# A nanobody against a Luteibacter antitoxin domain

The target is an antitoxin Xre/MbcA/ParS-like toxin-binding domain-containing protein from Luteibacter.

Target sequence: MADRIMRRIADLAYGIDPDHQAVWDWLLLTPIQELGGRTAVEIALAGEGECVVSLLESVAAGKRNL

Starting nanobody (VHH): QVQLQESGGGLVQPGGSLRLSCAASGRTDGISAVSWFRQAPGKEREFVATALLSALLTFYADSVQGRFTVSRDNAKNTVYLQMNSLKPEDTAVYYCAILKLGPDGVYKWYWGQGTQVTVSS

Predicted structure:
């Protein structure tokens, strides 16, 4: 379950930024203000990874910047 | 609390190999991710590799993909970074970092002190 959501998150992020180093630096270490200041990996490990998916889908659609 | 000890750094020729170790001691329950980062002089820290959920789910920076492998020895609470086909561009201080549940009930990152890797022709 968690591995499936993490792969989905990674795939969405790669679609936004193909630099895998920058993507993983962001996913691991950057607080997401609107999701309580937690990083994407923290949110996914807490079982709330669909919130990150929704955020990234909005960014990919051009409706939001990170 | 959890303490991290990196080891295995050193001086190596281009094309050589090194294995870095990150040994966790103290409060080691609830470790959910182990990651390796590196920092070269005058540069920002950069992601190298991560192992999520007991190392079944691994990801790598493009620059190390196919050359570096993260692995875990569950019996020893130790994570490894096997570094093959080393290049001068891999020269950096390497840090391990662990994501675990902190004392306040939220996940937190804990960092090691770093180990120097120097790849020199």

The site is mostly helical. It combines the target's nonpolar Met6, Trp24, Leu28, Leu29, Val41 and Leu45 with charged residues such as Asp3, Arg7, Asp25 and Glu42. The nanobody meets it with both its framework and its CDR loops. Numbering runs sequentially along each chain and follows no antibody scheme.

Every structure and every effect on binding described here comes from computation, not from experiment.

## The loops around the helical face

What happens if the starting design takes S32D/L53Y/L99R/W109Y? The binder's Ser32 grazes target Leu45, its Leu53 rests on Ala2 and Leu45, and its Leu99 on Glu42. Its Trp109 covers target Leu28 and Leu29 and hydrogen-bonds to the Leu28 backbone. The predicted effect is strongly negative. No reliable model of the complex emerges, and no single edit can be blamed.

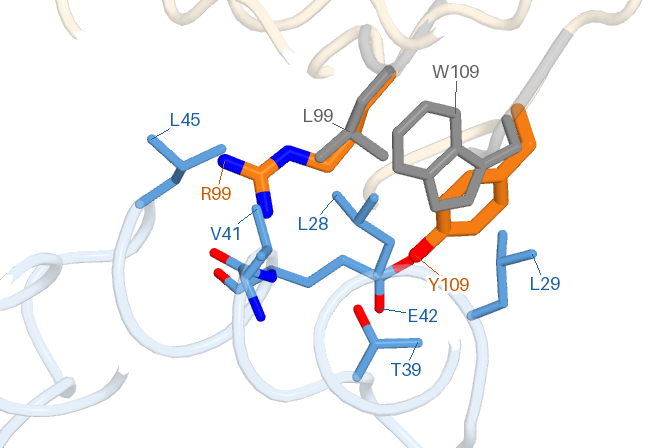
W109Y and L99R are overlaid on the earlier pose near target Leu28, Leu29 and Glu42, with old side chains gray, new ones orange and target residues blue. Each close-up shows one of several predicted models, with close polar atoms joined by dashes; some don't hold up in repeat predictions, and the text doesn't count them.

How does S35Y/L53I/L57I/L99P compare with the start? Binder Ser35 brushes target Leu28, while the three leucines touch the target's Ala2 and Leu45, Asp3 and Arg7, and Glu42, respectively. Again the predicted effect is large and negative, and the binder cannot be placed with confidence. Proline may distort CDR3, or tyrosine may crowd the interface, but these possibilities are not separated.

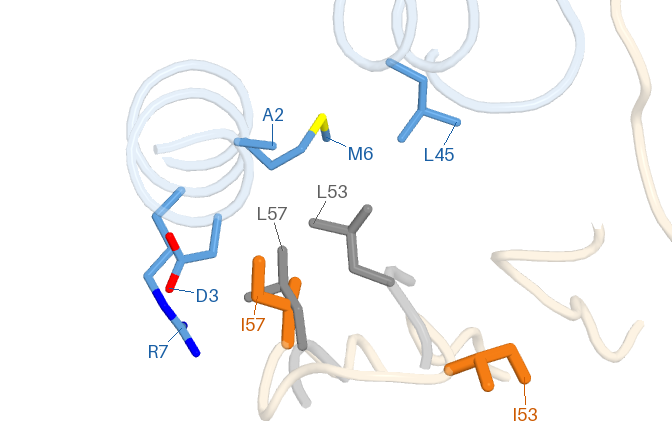
L57I and L53I are laid onto the earlier pose beside target Ala2, Asp3, Arg7 and Leu45.

## CDR2 over the target's Met6 and Trp24

Binder Leu52 lies against target Met6 and Trp24, so what does L52T do? Its predicted effect is negative, and the starting design remains the running best. The pose becomes uncertain. Threonine is shorter and more polar than leucine, so it probably covers these greasy side chains less well.

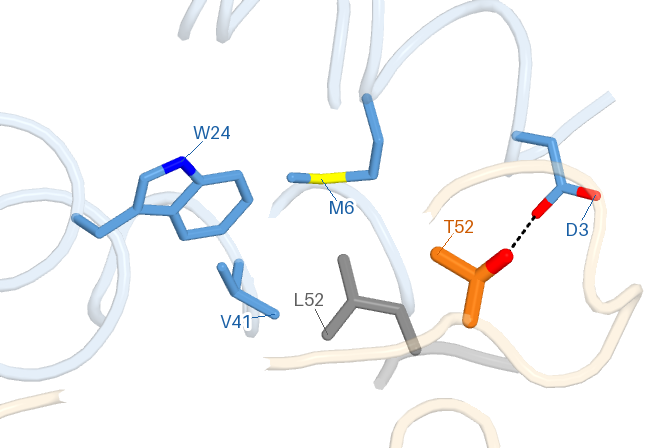
L52T is shown with target Met6, Trp24 and Val41.

And what if L52F puts a ring against the same two target residues? The predicted effect is strongly positive, and this becomes the running best. Phe52 keeps both contacts and also reaches target Val41, while binder Phe59 picks up target Ala10. Some framework contacts with the target's Asp25, Leu28 and Leu29 drop away. The larger nonpolar side chain likely fills space that leucine leaves open.

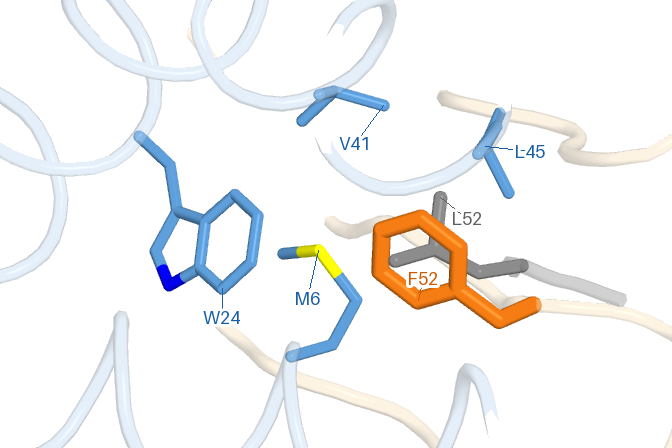
L52F appears among target Met6, Trp24, Val41 and Leu45.

What follows from F52K/S54K/L57K/W109H? In the binder, Phe52 holds the patch just described and Ser54 has no steady partner; Leu57 touches target Asp3, and Trp109 target Leu28 and Leu29. This step has a large negative predicted effect and yields no trustworthy pose. Burying a lysine in the nonpolar patch is a plausible cost, though the other edits may contribute.

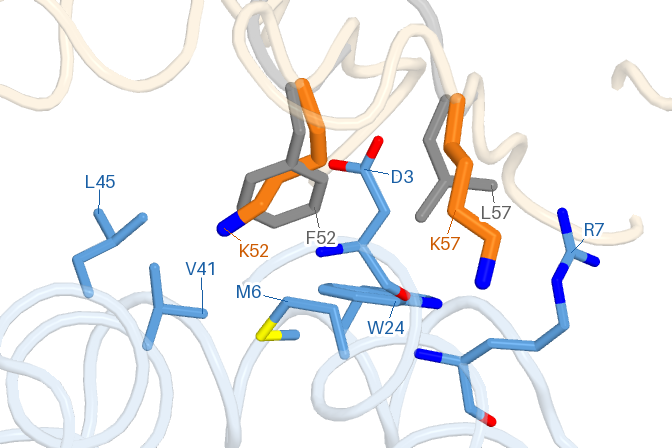
F52K and L57K are overlaid on the earlier pose near target Asp3, Met6, Arg7 and Trp24.

## The flanks at the target's Glu42 and Asp3

In CDR3, Tyr107 leans on target Glu42 and Leu45. What comes of removing its hydroxyl with Y107F? The predicted effect is positive, and the edit is carried forward. Phe107 keeps those partners and adds target Ala46. Binder Leu57 gains target Met6, although binder Phe47 loses a backbone hydrogen bond to target Asp25. A plain ring may settle more easily beside leucine and alanine, having no hydroxyl to strip of water.

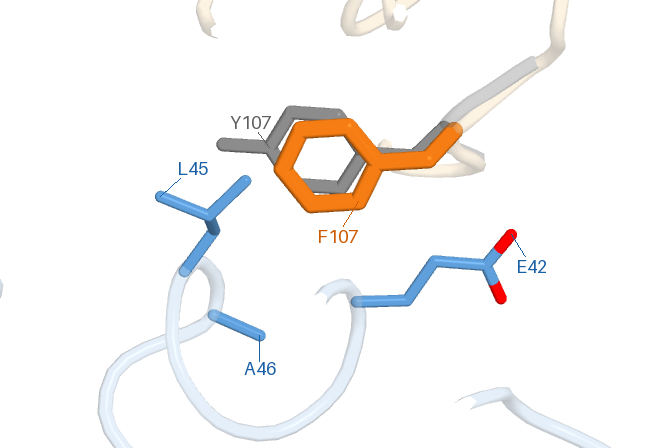
Y107F is drawn with target Glu42, Leu45 and Ala46.

Where does F52V/A55G/L99I/F107R lead? Binder Phe52 sits on the target's Met6, Trp24 and Val41, Ala55 on its Asp3, Leu99 on its Glu42, and Phe107 on its Glu42, Leu45 and Ala46. The effect is predicted to be strongly negative. Without a dependable pose there are no new contacts to read, but giving up both aromatic rings is a reasonable suspect.

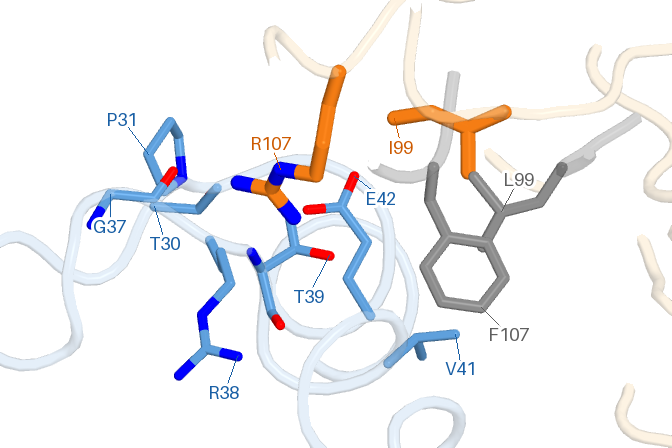
F107R and L99I are laid onto the earlier pose near target Arg38, Thr39, Val41 and Glu42.

Binder Ala55 touches target Asp3, so how does adding a hydroxyl through A55S play out? The predicted effect is negative. Ser55 does hydrogen-bond to Asp3, and other contacts appear, but binder Leu57 loses target Met6. An exposed hydrogen bond often earns little, because water already satisfies both partners, and here it may not repay the lost packing.

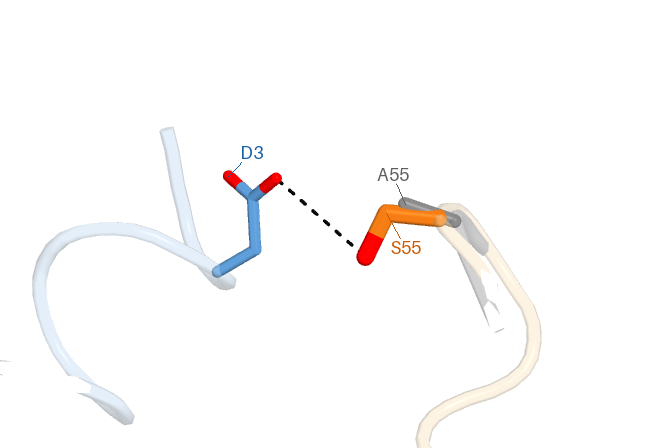
A55S is shown beside target Asp3.

## CDR1 beside the target's Leu28 and Leu45

What about A33L, at a binder alanine with no lasting target contact? The predicted effect is neutral, so the running best stands. Leu33 reaches target Leu28 and binder Phe52 extends to target Leu45, but binder Leu57 again leaves target Met6. The gains and losses may simply cancel.

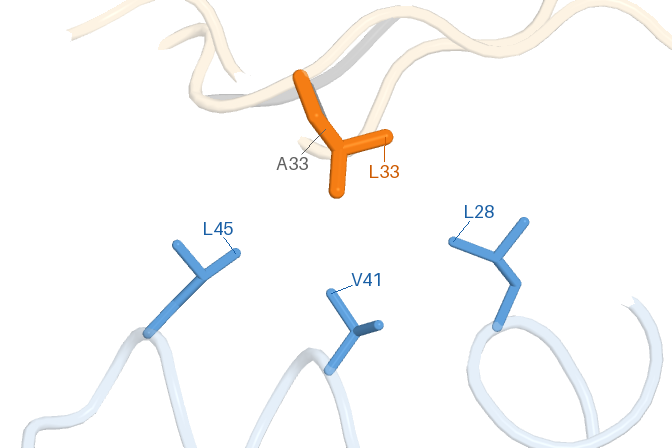
A33L appears with target Leu28, Val41 and Leu45.

Binder Ser32 only skims target Leu45. What does the longer side chain of S32E bring? The prediction is essentially unchanged, and the edit is set aside. Glu32 now lies against Leu45, presumably through its methylene groups, but that contact alone seems worth little.

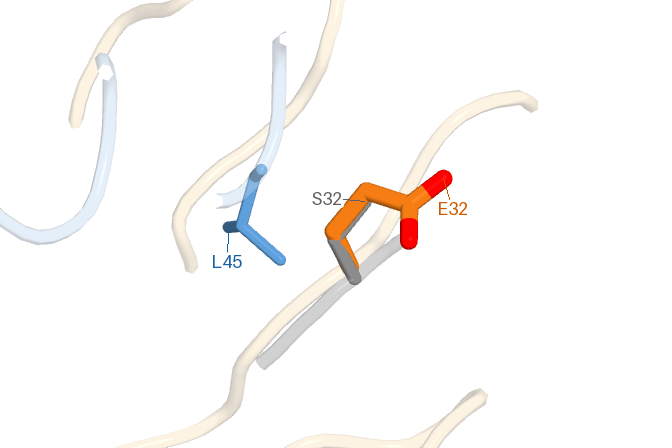
S32E is drawn next to target Leu45.

How much does V34A matter, given that binder Val34 makes no steady contact with the target? It has a strongly negative predicted effect. Ala34 makes none either, so the contacts do not explain the result. This position usually points into a nanobody's core, and valine may support the shape of CDR1.

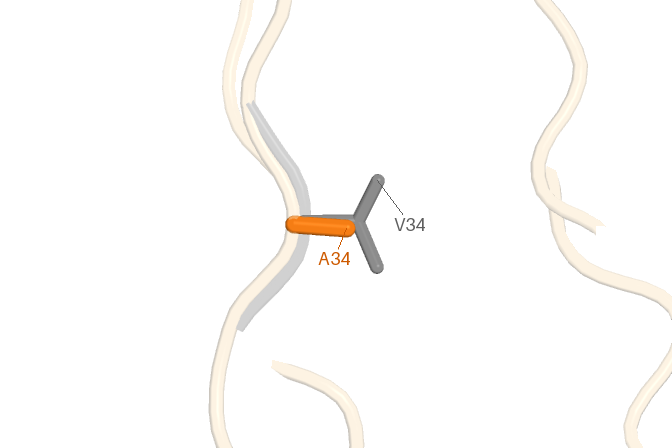
V34A is shown with no target residue near enough to draw.

What happens when three familiar edits join a new one in S32E/A33L/A55S/L56D? Beforehand, binder Ser32 grazes target Leu45 and binder Ala55 touches target Asp3, while the binder's Ala33 and Leu56 have no steady partners. Together the edits have a positive predicted effect, and all four enter the running best.

Glu32 meets target Leu45 and Leu33 target Leu28, while Ser55 hardly reaches target Asp3 and Asp56 stays unengaged. Binder Phe52 adds target Leu45, and the framework trades a hydrogen bond to target Gln21 for one to Asp25. The familiar edits were neutral or negative alone, so the gain may come from Asp56 or from the combination.

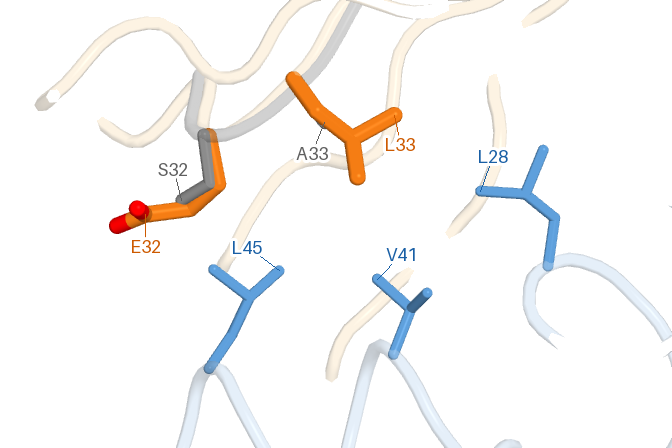
A33L and S32E appear with target Leu28, Val41 and Leu45.

## CDR2 and CDR3 across the site

How does this running best respond to E32D/F52L/L99Y/F107L? Binder Glu32 touches the target's Leu45, Phe52 its Met6, Trp24, Val41 and Leu45, Leu99 its Glu42, and Phe107 its Glu42 and Leu45. A large negative effect is predicted. Asp32 keeps its partner and Tyr99 hydrogen-bonds to target Glu42, but Leu52 reaches only target Asp3 and Met6, and Leu107 makes just glancing contact. Lost aromatic packing probably outweighs the new bond.

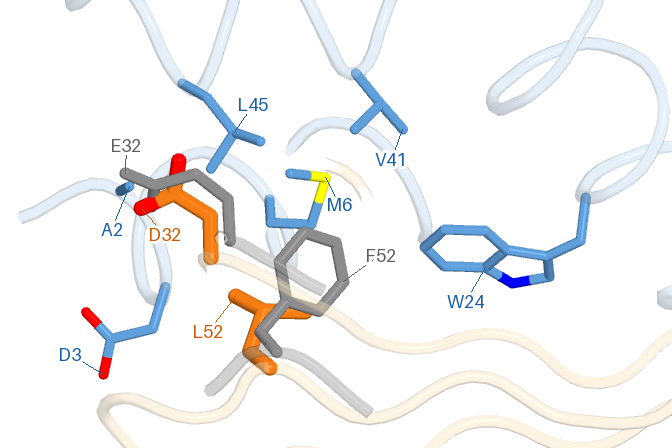
F52L and E32D are shown with target Asp3, Met6, Trp24, Val41 and Leu45.

Binder Leu57 lies across target Asp3 and Met6. What does L57H change? The predicted effect is strongly negative. His57 retains only Asp3, and neighbouring binder Phe59 loses target Ala10. A flat, polar ring seems a poor substitute for leucine beside the methionine.

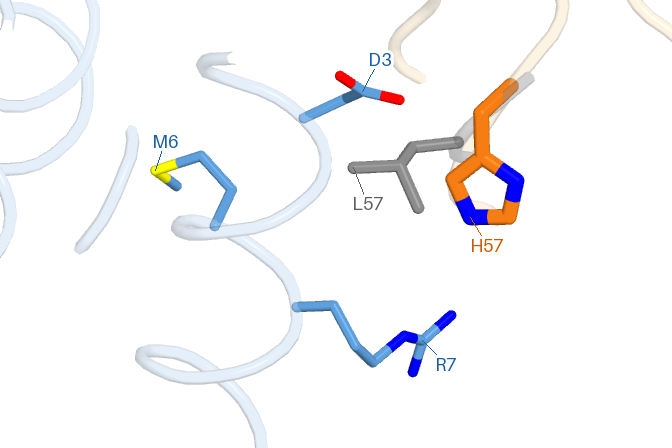
L57H is drawn with target Asp3, Met6 and Arg7.

What should we expect from S35N/L57F/L99M/F107L? Binder Ser35 brushes the target's Leu28, Leu57 touches its Asp3 and Met6, Leu99 its Glu42, and Phe107 its Glu42 and Leu45. The predicted effect is negative by a wide margin. Asn35 meets target Leu28, and Met99 and Leu107 both touch target Glu42 and Leu45. However, Phe57 misses target Met6, and the binder's Phe52 and Leu33 lose target Val41 and Leu28, respectively. The edits together appear to unsettle the central packing.

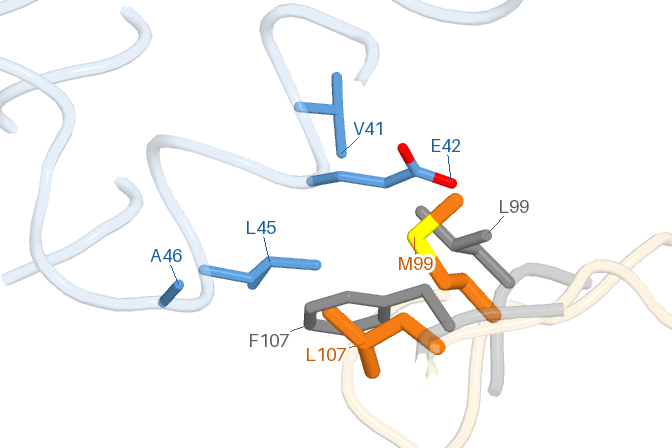
F107L and L99M appear near target Val41, Glu42, Leu45 and Ala46.

What do larger rings in CDR2 do as part of F52W/L57Y/L99M/W109K? The binder's Phe52, Leu57 and Leu99 begin with the same partners as before, and its Trp109 covers target Leu28 and Leu29. This step, too, has a strongly negative predicted effect. Trp52 shifts toward target Ala2 and Asp3, leaving Trp24 and Val41, while Tyr57 swaps target Met6 for Arg7 and Trp24. Met99 adds target Leu45, and Lys109 hydrogen-bonds to the backbone of target Leu28. Tryptophan may be too bulky for position 52, though it is never tested alone.

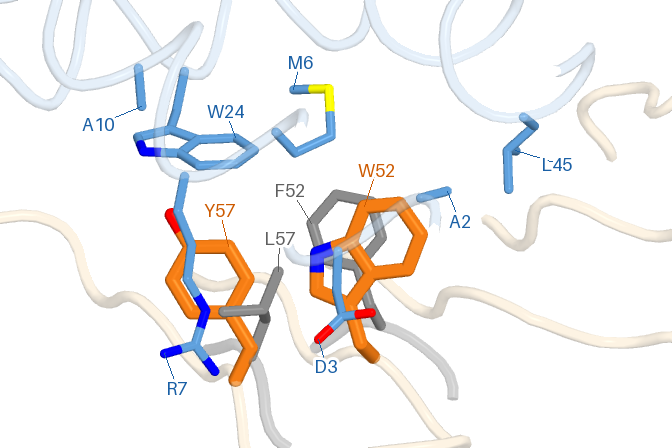
F52W and L57Y are shown among target Ala2, Asp3, Met6, Arg7 and Trp24.

With binder Leu57 touching both acidic Asp3 and nonpolar Met6 on the target, how does L57K fare by itself? The predicted effect is large and negative. Lys57 touches Asp3 without forming a salt bridge and loses Met6, while the binder's Leu33 and Thr50 come off target Leu28 and Trp24. As with histidine, nonpolar fit seems to matter more than a possible polar pairing.

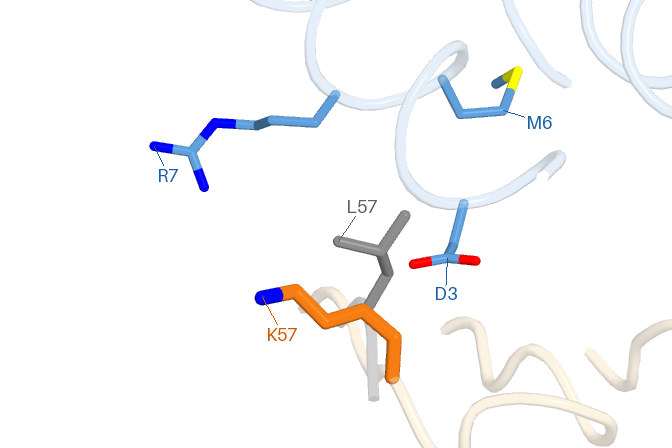
L57K is drawn beside target Asp3, Met6 and Arg7.

Binder Phe59 rests on target Arg7, Ala10 and Trp24. What does a hydroxyl do here, in F59Y? The predicted effect is neutral, and the edit is not kept. Tyr59 holds Ala10 and Trp24, while the Arg7 contact passes to binder Leu57. The ring common to both residues probably does most of the work.

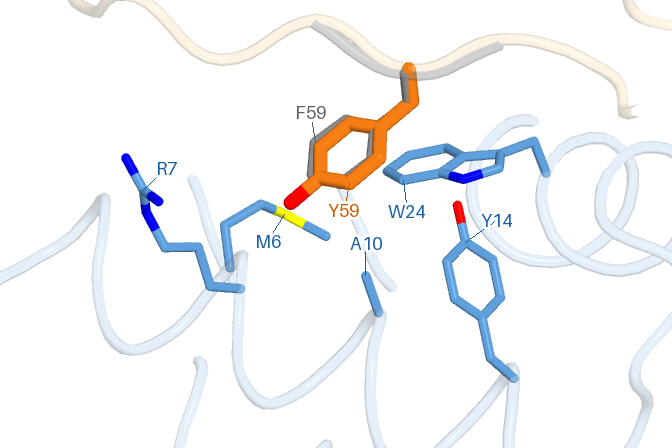
F59Y appears with target Arg7, Ala10, Tyr14 and Trp24.

## The whole interface

The best design overall carries S32E/A33L/L52F/A55S/L56D/Y107F. Relative to the start, the predicted effect is strongly positive, and the interface is modelled with confidence.

Final sequence: QVQLQESGGGLVQPGGSLRLSCAASGRTDGIELVSWFRQAPGKEREFVATAFLSSDLTFYADSVQGRFTVSRDNAKNTVYLQMNSLKPEDTAVYYCAILKLGPDGVFKWYWGQGTQVTVSS

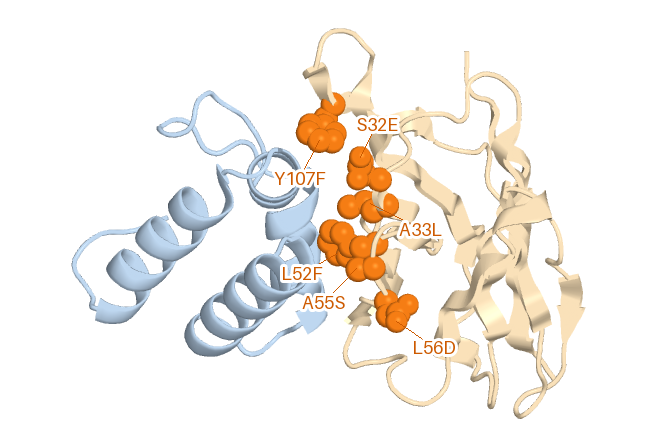
The final complex is shown with the target pale blue, the binder pale orange and the side chains that differ from the start as orange spheres.

So what does this target want from a binder? Above all, the predictions favor phenylalanine at binder position 52, spanning the target's Met6, Trp24, Val41 and Leu45. They also favor leucine at 57 against target Asp3 and Met6, and phenylalanine over tyrosine at 107 beside target Glu42 and Leu45. Position 59 accepts either ring. The binder's Glu32, Leu33, Ser55 and Asp56 are favored as a set, with no member shown to help alone.

The modelled interface also retains binder Trp109 on the target's Leu28 and Leu29, Leu99 on its Glu42, Phe47 on its Gln21, Trp24 and Leu28, and Asp62 hydrogen-bonded to its His20. No step isolates their contributions.

The predictions disfavor a small polar residue at binder position 52, histidine or lysine at 57, and trimming Val34 to alanine. Added contacts or hydrogen bonds are not enough in themselves: what the predictions reward most clearly is a nonpolar side chain of suitable size on the target's hydrophobic face.